Q: The target is a bacterial DUF465 domain-containing protein: MERREEELIQQHLNHDDELKAVYEEHLQLKNKLLEYRSKHYLTLEEEMEEKRIHKLKLASKDRMMVILGRYQGRSLAGAAK

The starting nanobody, numbered sequentially along its chain, is: DVQLVESGGGLVQAGGSLRVSCAASGRTISNDPVGWFRQAPGKEREFVAAIGPRDGSTYYADSVKGRFTISRDSAKNTVYLQMNSLKPEDTAVYYCAAGDDAGAYDPTNRNEYDYWGQGTQVTVSS

The two are predicted to dock like this:
């Protein structure tokens, strides 16, 4: 997460329930991926699950960027940077 | 906490060379995907180069292929971008980014990267 994006998230967590839910989901997915990264060996089932979780992490990030874009579009500039 | 700090930016004449560095602290990035992105004024941030986890596979944007080289020094926990034959259109703020996941990833997608530096300015004069 870029510093600018993290700051904007923290500004709005307390009053944007959608952003809060997606941000918490993103952190949970990130932590789960780190557990797989700490292992020396993954079974085939674990590898498939890791790939699934990676896709969900990316989707959660994309969804957060859409939400943050609403705040940037409402104030001054266009897309988030 | 993980921090990425870029350095080595500056002013250089067209045709010149510059090396920018990305030093990590708080985490060893030797097995992480690391990418360089750049943003010129009024433009979107664009992919420049990346070095893959563990095997050191390298990826380059077409606009920089043959001119830029990404490399890793694991002992210094640092990634370099050597920029040769610089052009005025290379003028931008250059950002370093690192991921914490070596799974299937798209090196050109900025959302693959979890940690970002503050950027270093590179200015190429005519």
């Amino acid at each position: 997460m870029e510093r600018r994006e993290e700051e904007l998230i923290q500004q709005h967590l307390n009053h944007d329930d959608e952003l809060k839910a997606v941000y918490e989901e993103h952190l949970q997915l990130k932590n789960k991926l780190l557990e797989y990264r700490s292992k020396h060996y993954l079974t085939l089932e674990e590898e498939m699950e890791e790939k699934r979780i990676h896709k969900l992490k990316l989707a959660s990030k994309d969804r957060m960027m859409v939400i943050l874009g609403r705040y940037q579009g409402r104030s001054l500039a266009g897309a988030a940077k | 906490d993980v921090q990425l700090v870029e350095s080595g930016g500056g002013l250089v004449q067209a045709g010149g060379s510059l090396r920018v560095s990305c030093a990590a602290s708080g985490r060893t990035i030797s097995n992480d995907p690391v990418g360089w992105f750049r943003q010129a004024p009024g433009k979107e941030r664009e992919f420049v180069a990346a070095i893959g986890p563990r095997d050191g596979s390298t990826y380059y944007a077409d606009s920089v292929k043959g001119r830029f080289t990404i490399s890793r020094d694991s002992a210094k926990n640092t990634v370099y971008l050597q920029m040769n034959s610089l052009k005025p259109e290379d003028t931008a703020v250059y950002y370093c980014a690192a991921g914490d996941d070596a799974g299937a990833y798209d090196p050109t997608n900025r959302n693959e990267y979890d940690y970002w530096g503050q950027g270093t300015q590179v200015t190429v004069s005519s």

A: All structures and outcomes here are computed, not measured.

Q: What does Y105M/D114P do in the binder's CDR3?

A: Y105 grazes target H54, while D114 has a backbone hydrogen bond with target M1, rests against K30 and forms a salt bridge with K57. Computed binding goes down, with no reliable pose. Proline lacks both the charge and the backbone NH, which may matter.

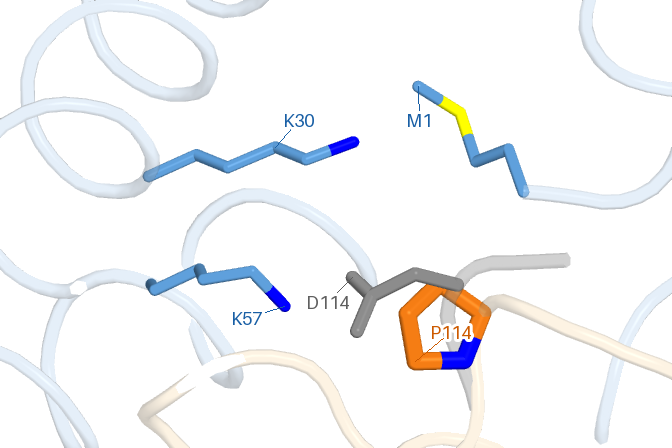
D114P near target M1, K30 and K57, with the old side chain gray, the new one orange and target residues blue. These views use one predicted model apiece and draw its polar contacts as dashes; the text goes by what most predictions agree on, which may be fewer bonds.

Q: And E112N/D114L?

A: Alongside D114, this replaces E112, which hydrogen-bonds to target H54 and touches L58. It is a predicted loss against the start, still the reference. The new contacts are uncertain, but removing acids may be costly beside a lysine-rich helix.

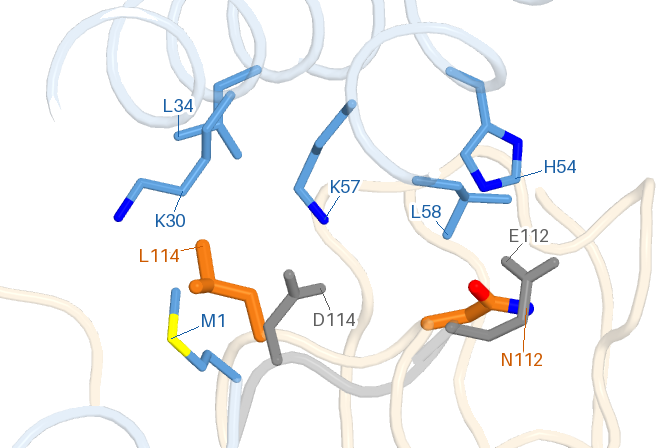
E112N/D114L near target K30, H54, K57 and L58.

Q: What about R110A/N111S?

A: In CDR3, R110 pairs with target E2 and E5, while N111 lies against target K61 and hydrogen-bonds to D62. Predicted affinity is lower. No clear pose emerges; serine may be too short to reach D62.

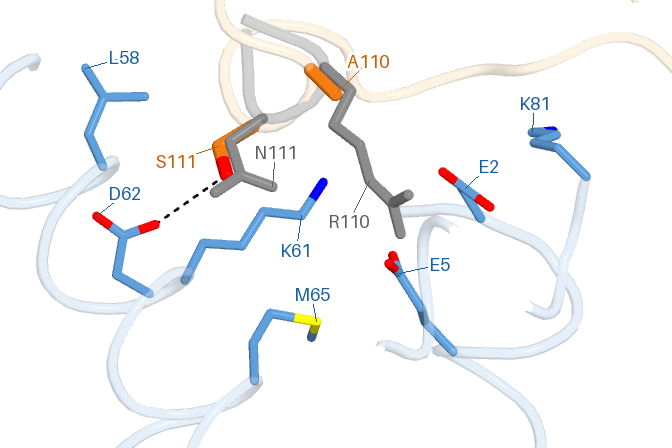
R110A/N111S near target E2, E5, K61 and D62.

Q: How does A104N/N111Y fare?

A: CDR3's A104 only brushes target H54, and N111 meets target K61 and D62. The variant is expected to be a weaker binder. Its placement is unresolved, though tyrosine may be too bulky for asparagine's spot.

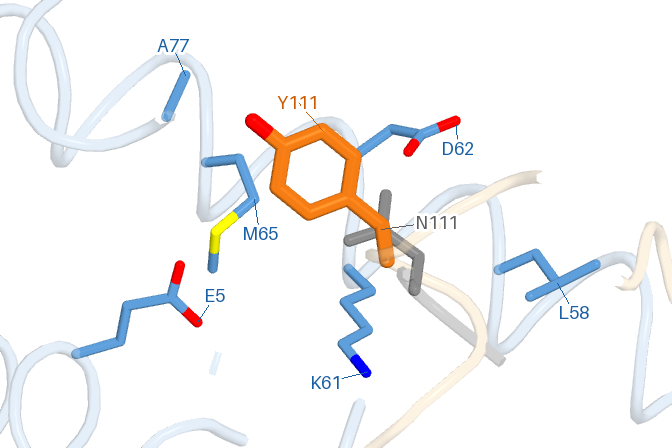
N111Y near target L58, K61, D62 and M65.

Q: And D100A/E112M?

A: These remove CDR3's D100, salt-bridged to target K57, and E112, bonded to target H54. Computed binding falls. Without a dependable pose, losing those polar links is only a plausible cause.

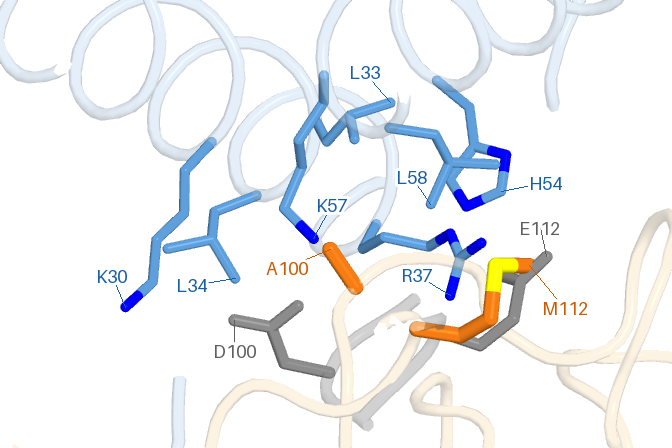
D100A/E112M near target K30, H54, K57 and L58.

Q: What happens with R110Q/E112V?

A: R110 reaches target E2 and E5, and E112 target H54 and L58. The result is a predicted loss, with the geometry unsettled. Valine's side chain cannot hydrogen-bond, which may contribute.

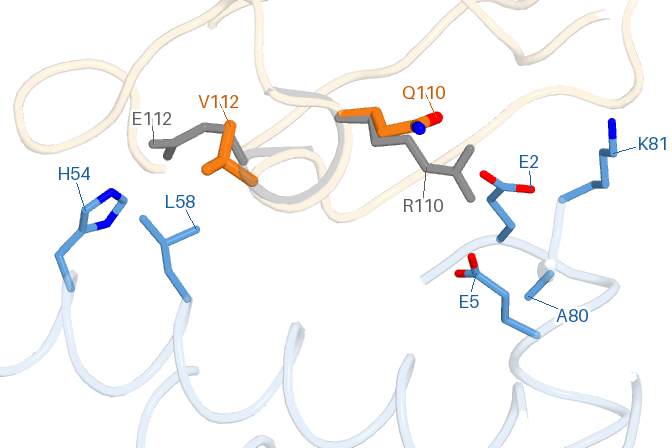
R110Q/E112V laid onto the reference pose, near target E2, E5, H54 and L58.

Q: What about P53G/T108S?

A: Neither P53 in CDR2 nor T108 in CDR3 holds a steady target contact. Computed binding goes up, making this the reference. The new residues make no lasting contact either, but binder R54 now rests on target L42 and forms a salt bridge with E50. Altered loop flexibility may let it reach.

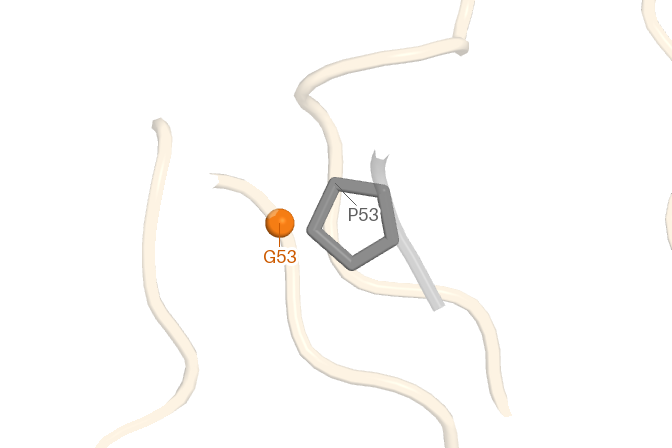
P53G, with no target residue close enough to draw.

Q: And G52L/G53P, which puts the proline back?

A: Neither CDR2 glycine consistently touches the target. Predicted affinity is higher, so the reference now carries G52L/T108S. L52 and P53 also lack steady contacts, and binder D114 loses its salt bridge to target K57. The contacts don't explain this gain.

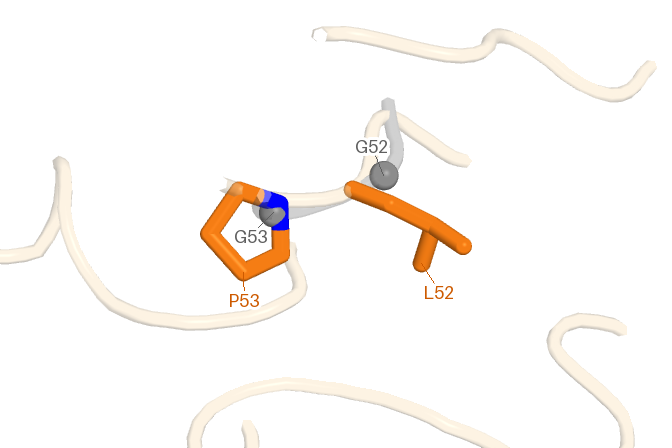
G52L/G53P, with no target residue near enough to show.

Q: What does D101I/G103R do?

A: In this reference's CDR3, D101 lies against target L33, H54 and K57, pairing with the lysine's charge, and G103's backbone hydrogen-bonds to target H54. Computed binding drops sharply, leaving no trustworthy pose. Removing an acid and adding arginine probably suits the area around target K57 poorly.

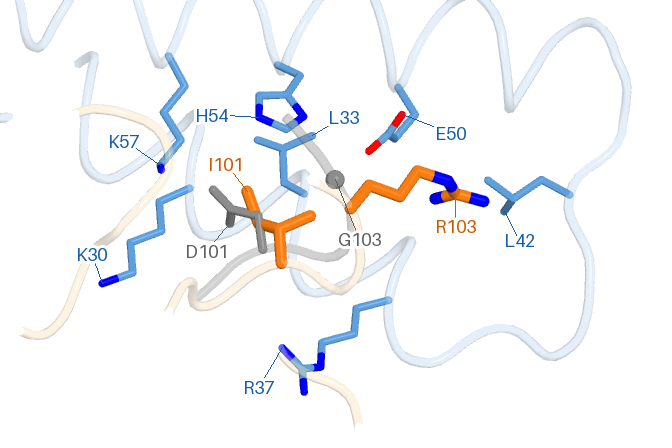
D101I/G103R near target L33, H54 and K57.

Q: How about G103S/N111D?

A: G103 holds target H54, and N111 contacts target K61 and D62. The predicted loss is large. New contacts are unclear, but aspartate could repel D62, or serine could distort the loop.

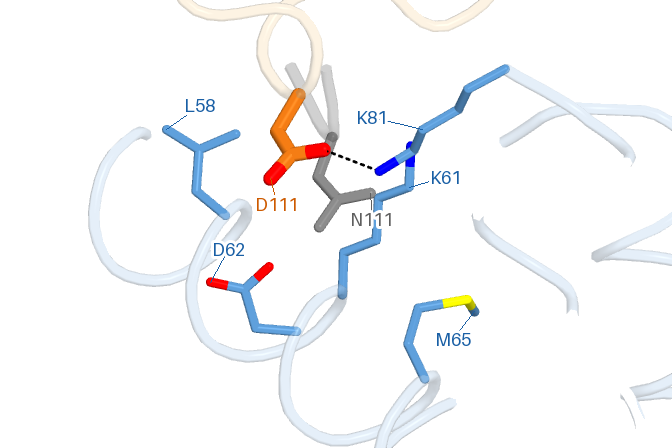
N111D near target L58, K61 and D62.

Q: And R54Y/D101Q?

A: CDR2's R54 hydrogen-bonds to the backbone of target Y36, besides meeting L42 and E50; D101 pairs with target K57. Predicted affinity is far lower. The variant cannot be placed reliably, and giving up both residues' salt bridges is a likely cost.

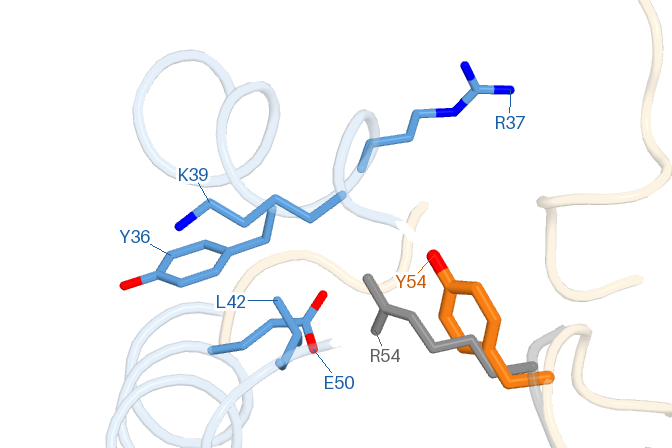
R54Y laid onto the reference pose, near target Y36, L42 and E50.

Q: What comes of A102G/N109D?

A: In CDR3, A102 touches target R37 and N109 touches target L58. This is expected to be a much weaker binder. The pose is uncertain, though a charge may sit badly against leucine.

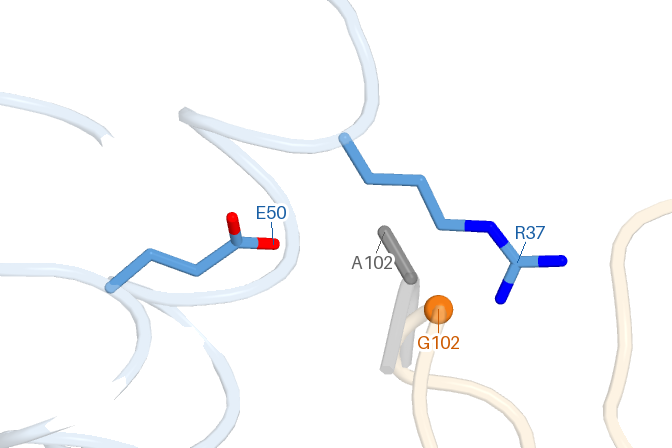
A102G near target R37 and E50.

Q: And N109S/Y113K?

A: N109 rests on target L58, and CDR3's Y113 hydrogen-bonds through its backbone to target K61. Computed binding falls steeply, with no convincing pose. Serine may lose packing, or the new lysine may be repelled by the target's lysines.

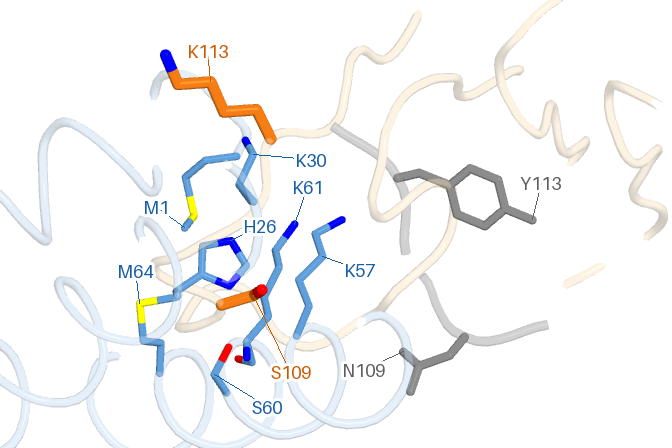
N109S/Y113K laid onto the reference pose, near target K30, K57 and K61.

Q: What about A102G/R110A?

A: A102 contacts target R37, and R110 now pairs only with target E2. A predicted gain makes this the reference. G102 skims target R37, E50 and H54, A110 has no steady partner, and binder R54 loses its salt bridge to target E50, so contacts don't account for the gain. Both mutations appeared in losing trials, which casts suspicion on their partners there, N109D and N111S.

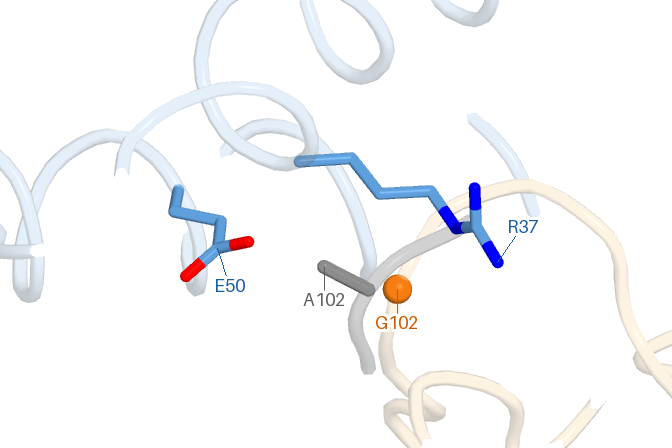
A102G beside target R37 and E50.

Q: And R27Y/A110R, restoring that arginine?

A: R27 in CDR1 sits near the like charge of target R37, while A110 holds no contact. Computed binding rises, and both mutations are kept. Y27 has no stable target contact and R110 only grazes target E2. Relief of repulsion is a plausible reason, though neither mutation is tested alone.

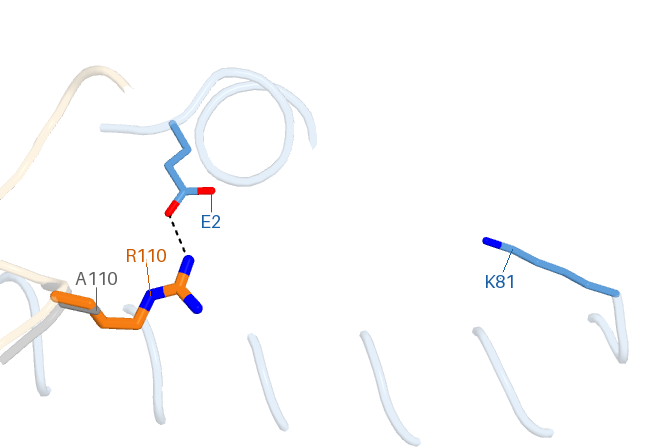
A110R near target E2 and K81.

Q: How does N109D/D114P fare?

A: N109 lies against target L58; D114 hydrogen-bonds to target M1's backbone and pairs with K30. Predicted affinity is much lower, so the reference stands. No firm pose results, but charge beside the leucine and loss of D114's salt bridge could both hurt.

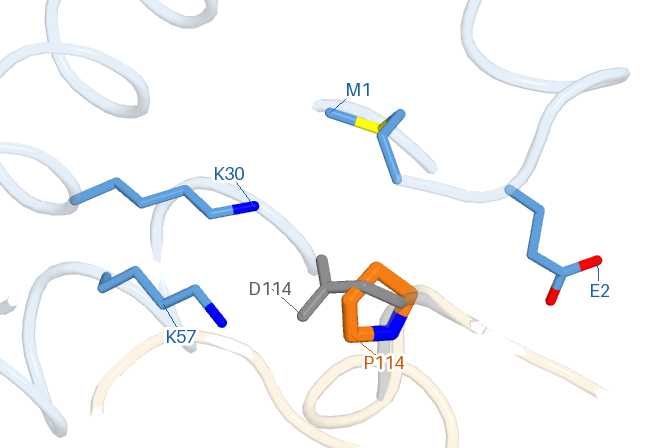
D114P laid onto the reference pose, near target M1, E2, K30 and K57.

Q: Which design is best overall?

A: The one carrying R27Y/G52L/A102G/T108S is expected to be a far stronger binder than the start, with a moderately confident interface. Its sequence is: DVQLVESGGGLVQAGGSLRVSCAASGYTISNDPVGWFRQAPGKEREFVAAILPRDGSTYYADSVKGRFTISRDSAKNTVYLQMNSLKPEDTAVYYCAAGDDGGAYDPSNRNEYDYWGQGTQVTVSS

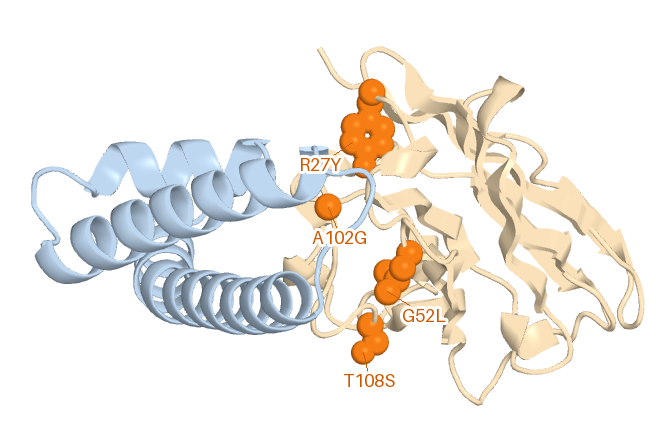
The whole final complex, target pale blue and binder pale orange, with side chains that differ from the start as orange spheres.

Q: What does this target want from a binder?

A: The predictions favor an acidic CDR3 facing the target's helical lysines: binder D100 and D114 pair with target K30, and D101 with target K57. Binder Y105, N109 and E112 gather around target L58, while N111 hydrogen-bonds to target D62. Neutral asparagine appears preferable at both 109 and 111.

Outside CDR3, binder D32 pairs with target R37, and framework W116 hydrogen-bonds to target E2. Binder R54 reaches target Y36 and L42, and its salt bridge to E50 is back in the final design.

Because mutations come in pairs, individual roles remain inferences. Still, the predictions favor keeping the central contacts and varying peripheral positions. They argue against removing CDR3's acids, placing aspartate at 109 or 111, enlarging binder G103, and possibly keeping positive charge near target R37.